Nanobody swaps against a YolD-like family protein

The nanobody covers a surface of a YolD-like family protein where a helix lies beside strands and their connecting loops. Acidic side chains cluster at one end of the helix, and polar, aliphatic and aromatic ones mingle further along.

Target sequence: MHNYVDRGIIKWAPFDALVGYQGLLSELRYKLGKKDKPLLSEDQFEELNRTLNFVYHHQIEIIVEYYHDGYTKTSYGKIKRLDFIHKQIILSTYEKIDSTSILDLTYS

Starting binder sequence: QLQLVESGGGLVQAGGSMRLSCAASFNIDDYDMGWHRQAPGKQRELVAKIDKDEANYADSVKGRFTISRDNTKNTVYLQMNSLKVEDTAVYYCAARGFLERRLYWGQGTQVTVSS

Predicted structure:
Amino acid sequence: MHNYVDRGIIKWAPFDALVGYQGLLSELRYKLGKKDKPLLSEDQFEELNRTLNFVYHHQIEIIVEYYHDGYTKTSYGKIKRLDFIHKQIILSTYEKIDSTSILDLTYS
Amino acid sequence: QLQLVESGGGLVQAGGSMRLSCAASFNIDDYDMGWHRQAPGKQRELVAKIDKDEANYADSVKGRFTISRDNTKNTVYLQMNSLKVEDTAVYYCAARGFLERRLYWGQGTQVTVSS
């Protein structure tokens, strides 16, 4: 009239702790390295918008600096389309970048 | 530098129609455009907006008002049909660039609907 003992034997998963530990540490470092989104002034957004319109209409290749999930990232290309529904620019590489995340637009 | 100039307002009888125009001094192709109104003693409210692909309307005007744009003339229109006294307000054209946070406003045009 008694069931088997189920305690203690389930705690043997330390074998994969090294691999899981490295993955956990990497994820933690990624999260801890995140920074807040830089704040741009209204005048800076207006300047960016003028640059956007210029490079879009003239199909000029640009460098887009943008914020994503705690980090500043850079992408290159021409602006293929402005998506007003999703508020995204779509680059010639088909990469989609949220318009609110854009920090800088440069070209040579 | 950026300018929006409304025209077409005035006095109209209830049940009538009126068309407002908003001429922009700039290329509106990459702008969200809209009409807002402010009745006496009330807050300014969105009436209609149009981006590149879609028009959206306040419930109070749906089916009666139509927003449209002519990008070759850099002009946005508000066709107002079946006007009611409660549509009486100053109507403002508004624009916002794709990356911009602030709306640019026109000076407004008075619409008065008499019974």

The structures here are computed, not measured, so every effect on binding is a prediction. Numbering is sequential along each chain. Each design makes one swap in the parent, the best binder so far.

1. Q: Binder Arg102, in CDR3, forms salt bridges with target Glu42, Asp43 and Glu46. What does Arg102Tyr do? A: The swap is predicted to be strongly deleterious. No reliable binding pose emerges, probably because an uncharged ring cannot pair with the acidic cluster.

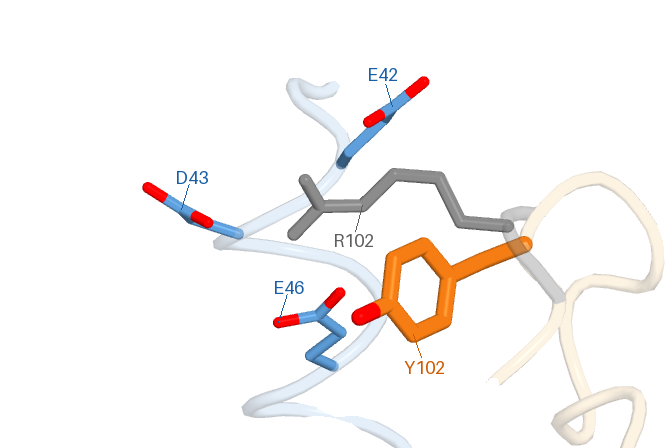
Arg102Tyr is overlaid on the parent's pose, with the old side chain gray, the new one orange, and target Glu42, Asp43 and Glu46 blue. These views use one predicted model apiece and draw its polar contacts as dashes; some don't hold up in repeat predictions, and the text doesn't count them.

2. Q: Binder Phe98, in CDR3, nestles among target Leu52, Leu82, Phe84, Ile89 and their neighbors, and its backbone hydrogen-bonds to target Asn49. How does Phe98Glu fare? A: A severely deleterious effect is predicted. The binder cannot be placed with confidence, and the likely cause is the cost of burying a carboxylate in a largely hydrophobic pocket.

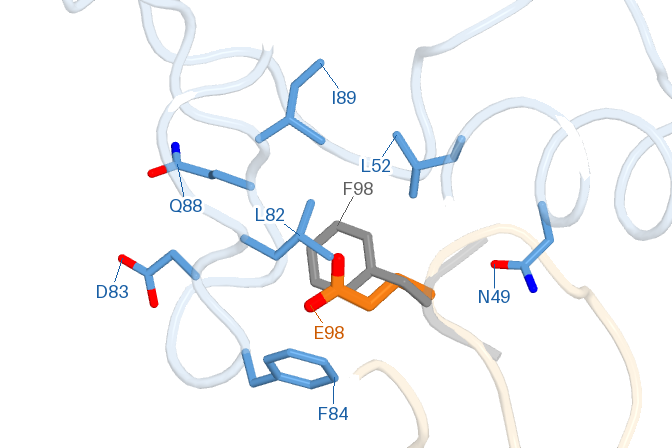
Phe98Glu is laid onto the parent's pose among target Leu52, Leu82, Phe84 and Ile89.

3. Q: In CDR1, binder Tyr31 hydrogen-bonds to target Asn49. What follows from Tyr31Ile? A: This is predicted to be highly deleterious. The pose is uncertain, but isoleucine lacks tyrosine's reach, ring and hydroxyl, which may together help seat the loop.

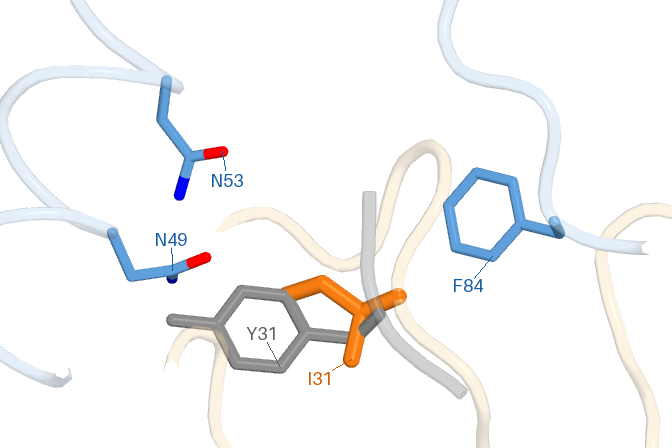
Tyr31Ile is superimposed on the parent's pose near target Asn49, Asn53 and Phe84.

4. Q: Binder Gly97, in CDR3, only grazes target Asn49. What happens with Gly97His? A: The prediction is strongly deleterious, and no dependable complex results. A ring here may crowd the target helix or disturb a backbone shape that glycine allows.

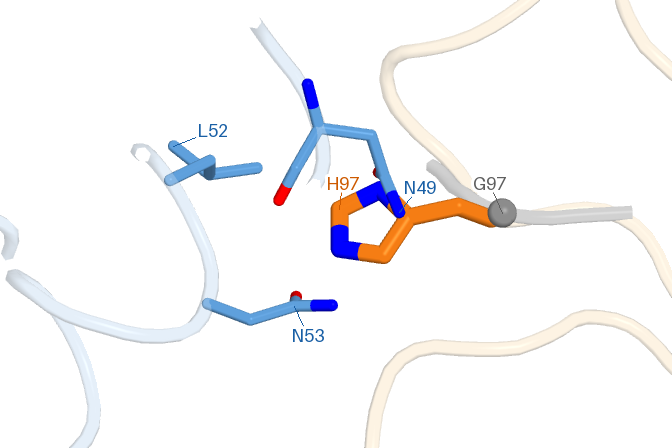
Gly97His appears on the parent's pose beside target Asn49, Leu52 and Asn53.

5. Q: Binder Leu99, in CDR3, rests against target Leu48, Asn49, Leu52 and Ser99, with a backbone hydrogen bond to Asn49. What is the effect of Leu99Arg? A: It is predicted to be severely deleterious. The binder's placement is unresolved, and a long, charged side chain presumably suits this leucine-lined site poorly.

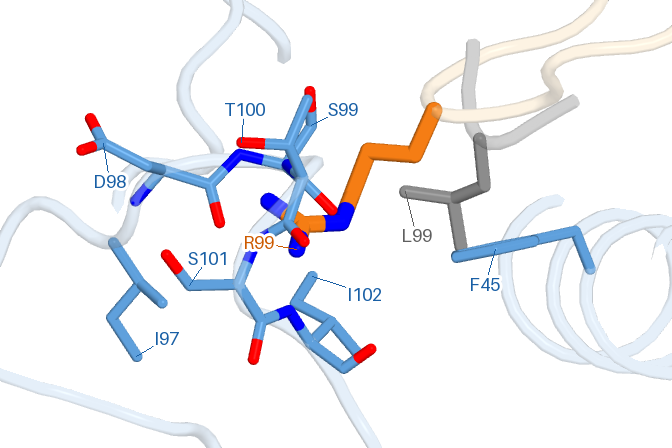
Leu99Arg is overlaid on the parent's pose near target Phe45, Ser99 and Ile102.

6. Q: Binder Arg101, in CDR3, leans on target Phe45 and lies near the like charge of target Lys37. How does Arg101Tyr compare? A: The swap is predicted to be deleterious. Tyrosine still meets Phe45 and removes the charge conflict, but binder Tyr31 loses its hydrogen bond to target Asn49 as CDR1 contacts rearrange. These mixed changes offer no clear explanation.

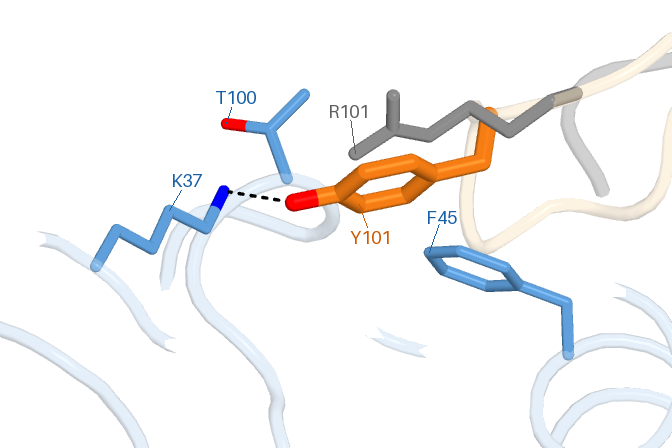
Arg101Tyr is shown with target Lys37, Phe45 and Thr100.

7. Q: Binder Glu100, in CDR3, lies against target Glu46 and Asn49. What does Glu100Gly do? A: It is predicted to be beneficial, and this design becomes the parent. Glycine makes little contact, while binder Asn27 and Asp30 gain hydrogen bonds to target His57 and Asn53, respectively, and binder Asp32 loses its salt bridge to target Lys87. Removing a negative charge beside the acidic cluster probably helps, as may a more flexible turn.

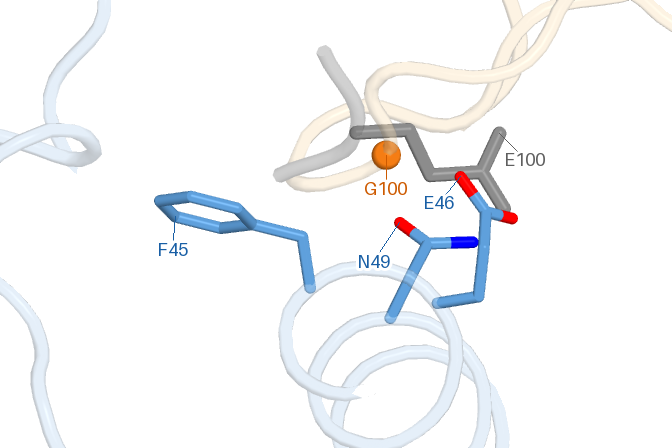
Glu100Gly is shown beside target Phe45, Glu46 and Asn49.

8. Q: Binder Asn27, in CDR1, now hydrogen-bonds to target His57. What comes of Asn27Ser? A: The predicted effect is neutral, so the parent stays. Serine bonds through its backbone to target Asn53, and binder Asp32 regains its bridge to target Lys87. One set of polar contacts seems to replace another of similar worth.

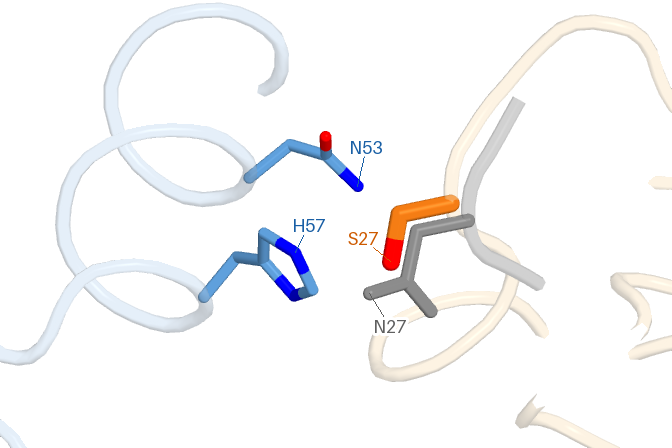
Asn27Ser appears with target Asn53 and His57.

9. Q: In this parent, binder Leu99 touches target Ile102 as well as Leu48, Asn49, Leu52 and Ser99. How does Leu99Tyr fare? A: A strongly deleterious effect is predicted. Tyrosine keeps the backbone bond to Asn49 but trades target Leu52 for Phe45, and binder Arg102 loses its bridge to target Glu42. The larger ring probably fits poorly and displaces neighboring parts of CDR3.

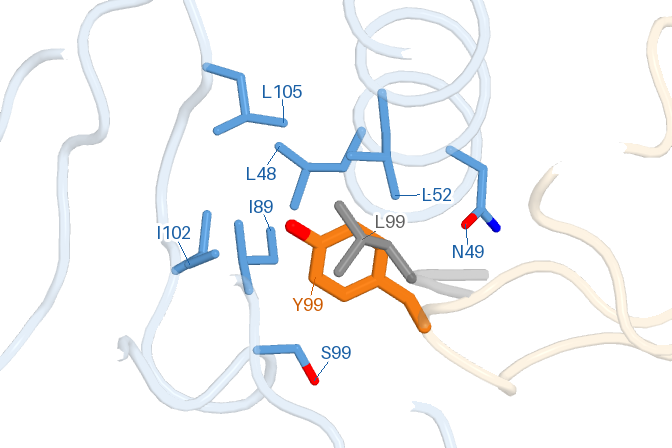
Leu99Tyr is drawn among target Leu48, Asn49, Leu52 and Ile102.

10. Q: Binder Phe98 still occupies the pocket lined by target Leu52, Leu82, Phe84 and Ile89. What about Phe98Asp? A: This is predicted to be severely deleterious, with no trustworthy pose. Like glutamate, aspartate likely forfeits the ring's packing and brings charge into nonpolar surroundings.

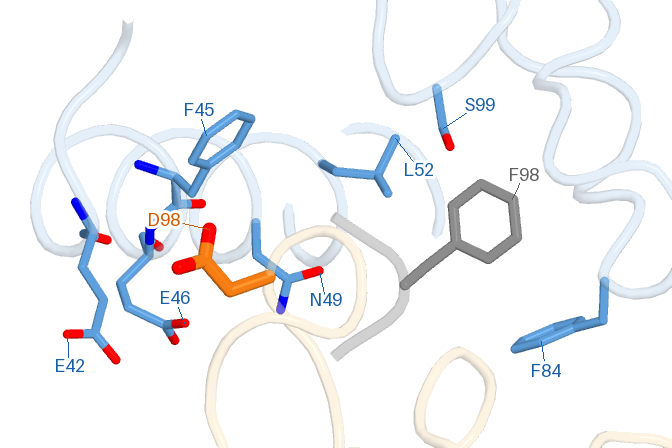
Phe98Asp is laid onto the parent's pose near target Asn49, Leu52 and Phe84.

11. Q: Binder Leu99 sits against target Leu48, Leu52 and Ile102. What does Leu99Lys do? A: The swap is predicted to be highly deleterious. No convincing pose is found. As with arginine, the hydrocarbon stem apparently cannot stand in for a compact, uncharged side chain.

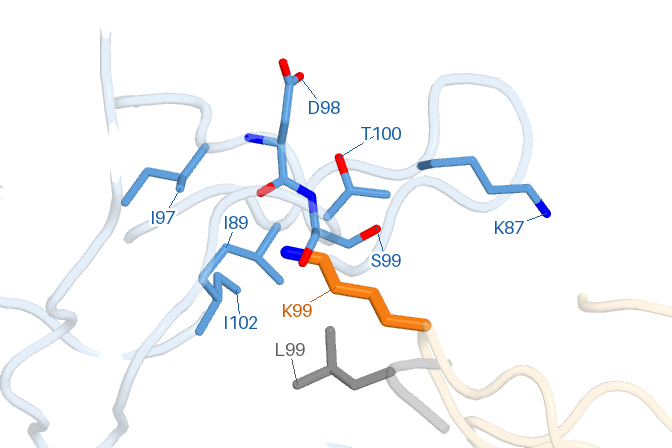
Leu99Lys is superimposed on the parent's pose near target Ile89, Ser99 and Ile102.

12. Q: Binder Asp30, in CDR1, hydrogen-bonds to target Asn53 and touches target Leu82. What follows from Asp30Trp? A: The prediction is neutral, and the swap is not carried forward. Tryptophan keeps both partners and adds target Tyr56, His57 and Phe84. However, binder Leu99 leaves target Leu52 and Ile102, and binder Tyr31 loses its hydrogen bond, so gains and losses may cancel.

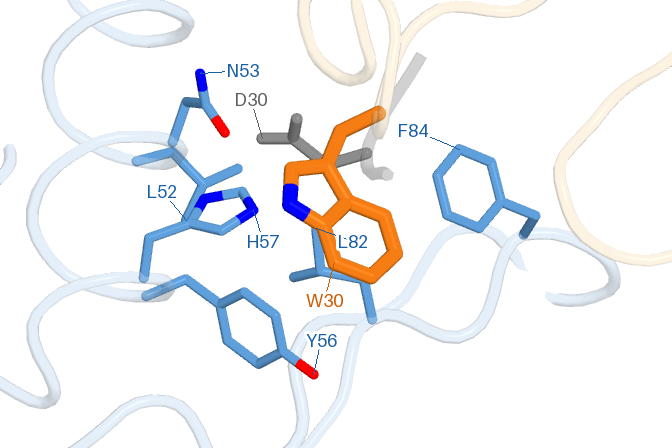
Asp30Trp is shown with target Asn53, Tyr56, His57, Leu82 and Phe84.

13. Q: Binder Leu99 combines side-chain contacts at target Leu48, Leu52 and Ile102 with a backbone bond to target Asn49. How does Leu99Ser compare? A: It is predicted to be strongly deleterious. Serine retains only the backbone bond, which suggests that this position's value depends on filling the hydrophobic site.

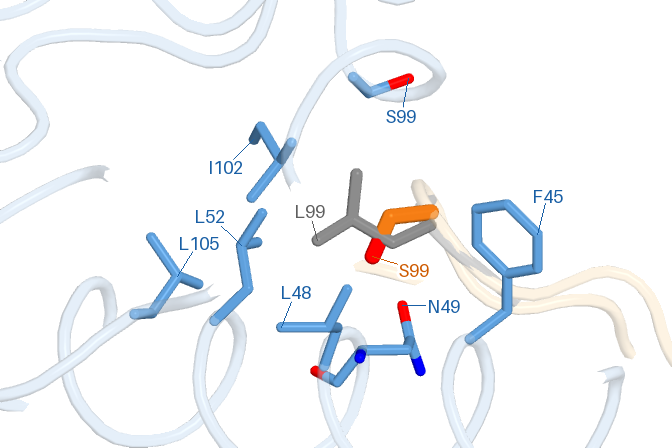
Leu99Ser appears among target Leu48, Asn49, Leu52 and Ile102.

14. Q: With Gly100 in place, binder Arg102 bridges to target Glu42 and Asp43, and its backbone bonds to target Glu46. What does Arg102Tyr do in this parent? A: A deleterious effect is predicted. Tyrosine settles against target Glu42 and Phe45, but this packing apparently does not repay the lost salt bridges.

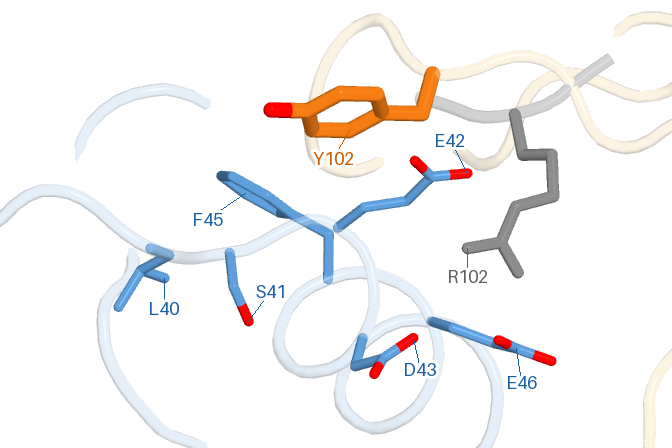
Arg102Tyr is drawn beside target Glu42, Asp43, Phe45 and Glu46.

15. Q: Binder Tyr31 still hydrogen-bonds to target Asn49. What is the effect of Tyr31His? A: The swap is predicted to be deleterious. Histidine meets target Phe84 instead, the pose shifts, and CDR1 hydrogen bonds to target Asn53 and His57 are lost. Together with the isoleucine design, this suggests that tyrosine helps position the loop.

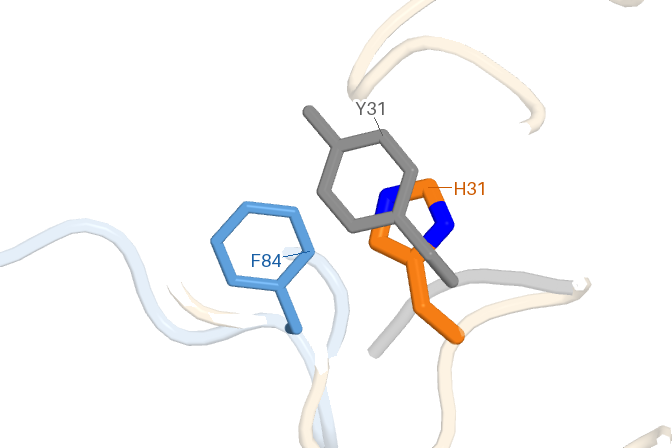
Tyr31His is shown near target Phe84, with the parent laid onto the new pose.

16. Q: Binder Arg102 pairs with target Glu42 and Asp43. How does Arg102Asp fare? A: This is predicted to be deleterious. Aspartate still touches Glu42, but the two carry the same charge, so repulsion likely replaces attraction.

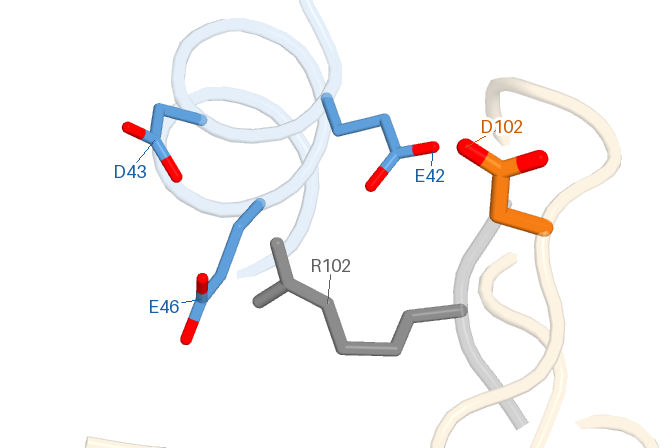
Arg102Asp appears with target Glu42, Asp43 and Glu46.

17. Q: Binder Asp32, in CDR1, only brushes target Phe84 in this parent. What comes of Asp32Thr? A: It is predicted to be strongly beneficial, and the swap joins Glu100Gly in a new parent. Threonine makes equally faint contact, while binder Asp53 now meets Phe84 and binder Asp30 loses its bond to target Asn53. The contacts do not explain so large a gain, although shedding an unpaired charge beside an aromatic ring may contribute.

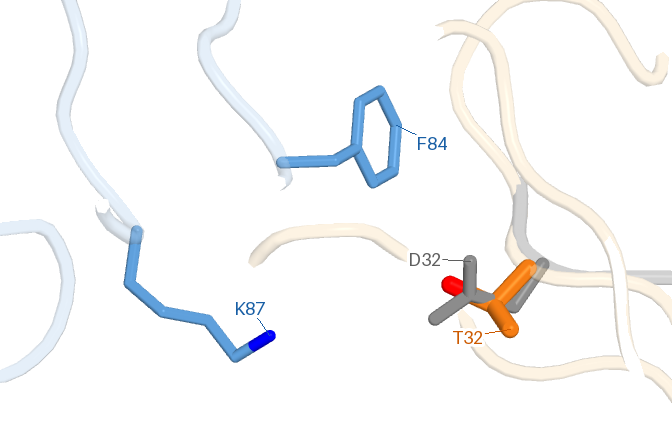
Asp32Thr is shown with target Phe84 and Lys87.

18. Q: Binder Lys52, in CDR2, rests on target Phe84. What does Lys52Leu do? A: A beneficial effect is predicted, and the swap is kept. Leucine touches both Phe84 and target Tyr56, and binder Asp29 gains contact with Tyr56 and a hydrogen bond to target His57. A nonpolar side chain probably suits the two aromatic rings better than lysine does.

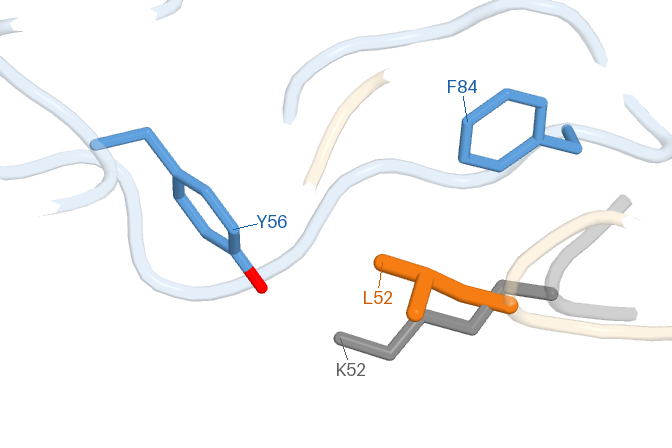
Lys52Leu is drawn beside target Tyr56 and Phe84.

The best design overall carries Asp32Thr, Lys52Leu and Glu100Gly. Together they are predicted to be strongly beneficial relative to the start, and the interface is modeled with confidence.

Final binder sequence: QLQLVESGGGLVQAGGSMRLSCAASFNIDDYTMGWHRQAPGKQRELVAKIDLDEANYADSVKGRFTISRDNTKNTVYLQMNSLKVEDTAVYYCAARGFLGRRLYWGQGTQVTVSS

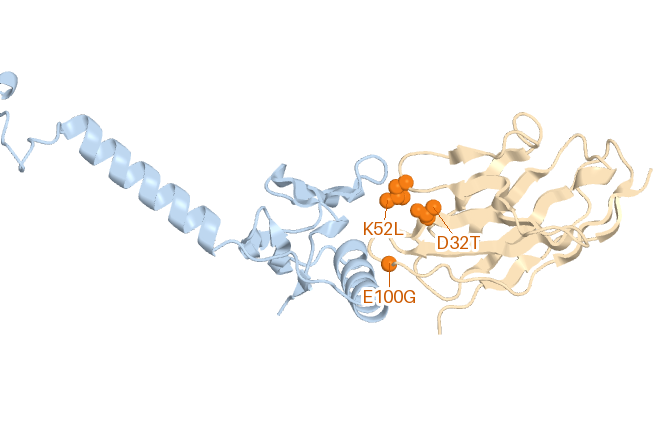
The whole final complex shows the target in pale blue and the binder in pale orange, with side chains that differ from the start as orange spheres.

The predictions favor a binder anchored through CDR3. Binder Phe98 fills the pocket formed by target Leu52, Leu82, Phe84 and Ile89, while binder Leu99 fits against target Leu48, Leu52 and Ile102. Both bond through their backbones to target Asn49. Beside them, the predictions prefer glycine at binder positions 97 and 100, arginine at 101 against target Phe45, and a positively charged arginine at 102 facing the target's acidic cluster.

In the binder's other loops, they favor tyrosine at 31, uncharged threonine at 32, and hydrophobic leucine at 52 against target Tyr56 and Phe84. Binder positions 27 and 30 each tolerate the one alternative tried, and tryptophan at 30 shows that more local contact need not improve predicted binding.

The binder changes to avoid are acids at 98; charged, small polar or bulkier side chains at 99; histidine at 97; isoleucine or histidine at 31; tyrosine at 101; and loss of the positive charge at 102. Every retained swap removes a charge that has no salt bridge in its parent, but Arg101Tyr shows that this is no general rule, so each charge is best judged by its own surroundings.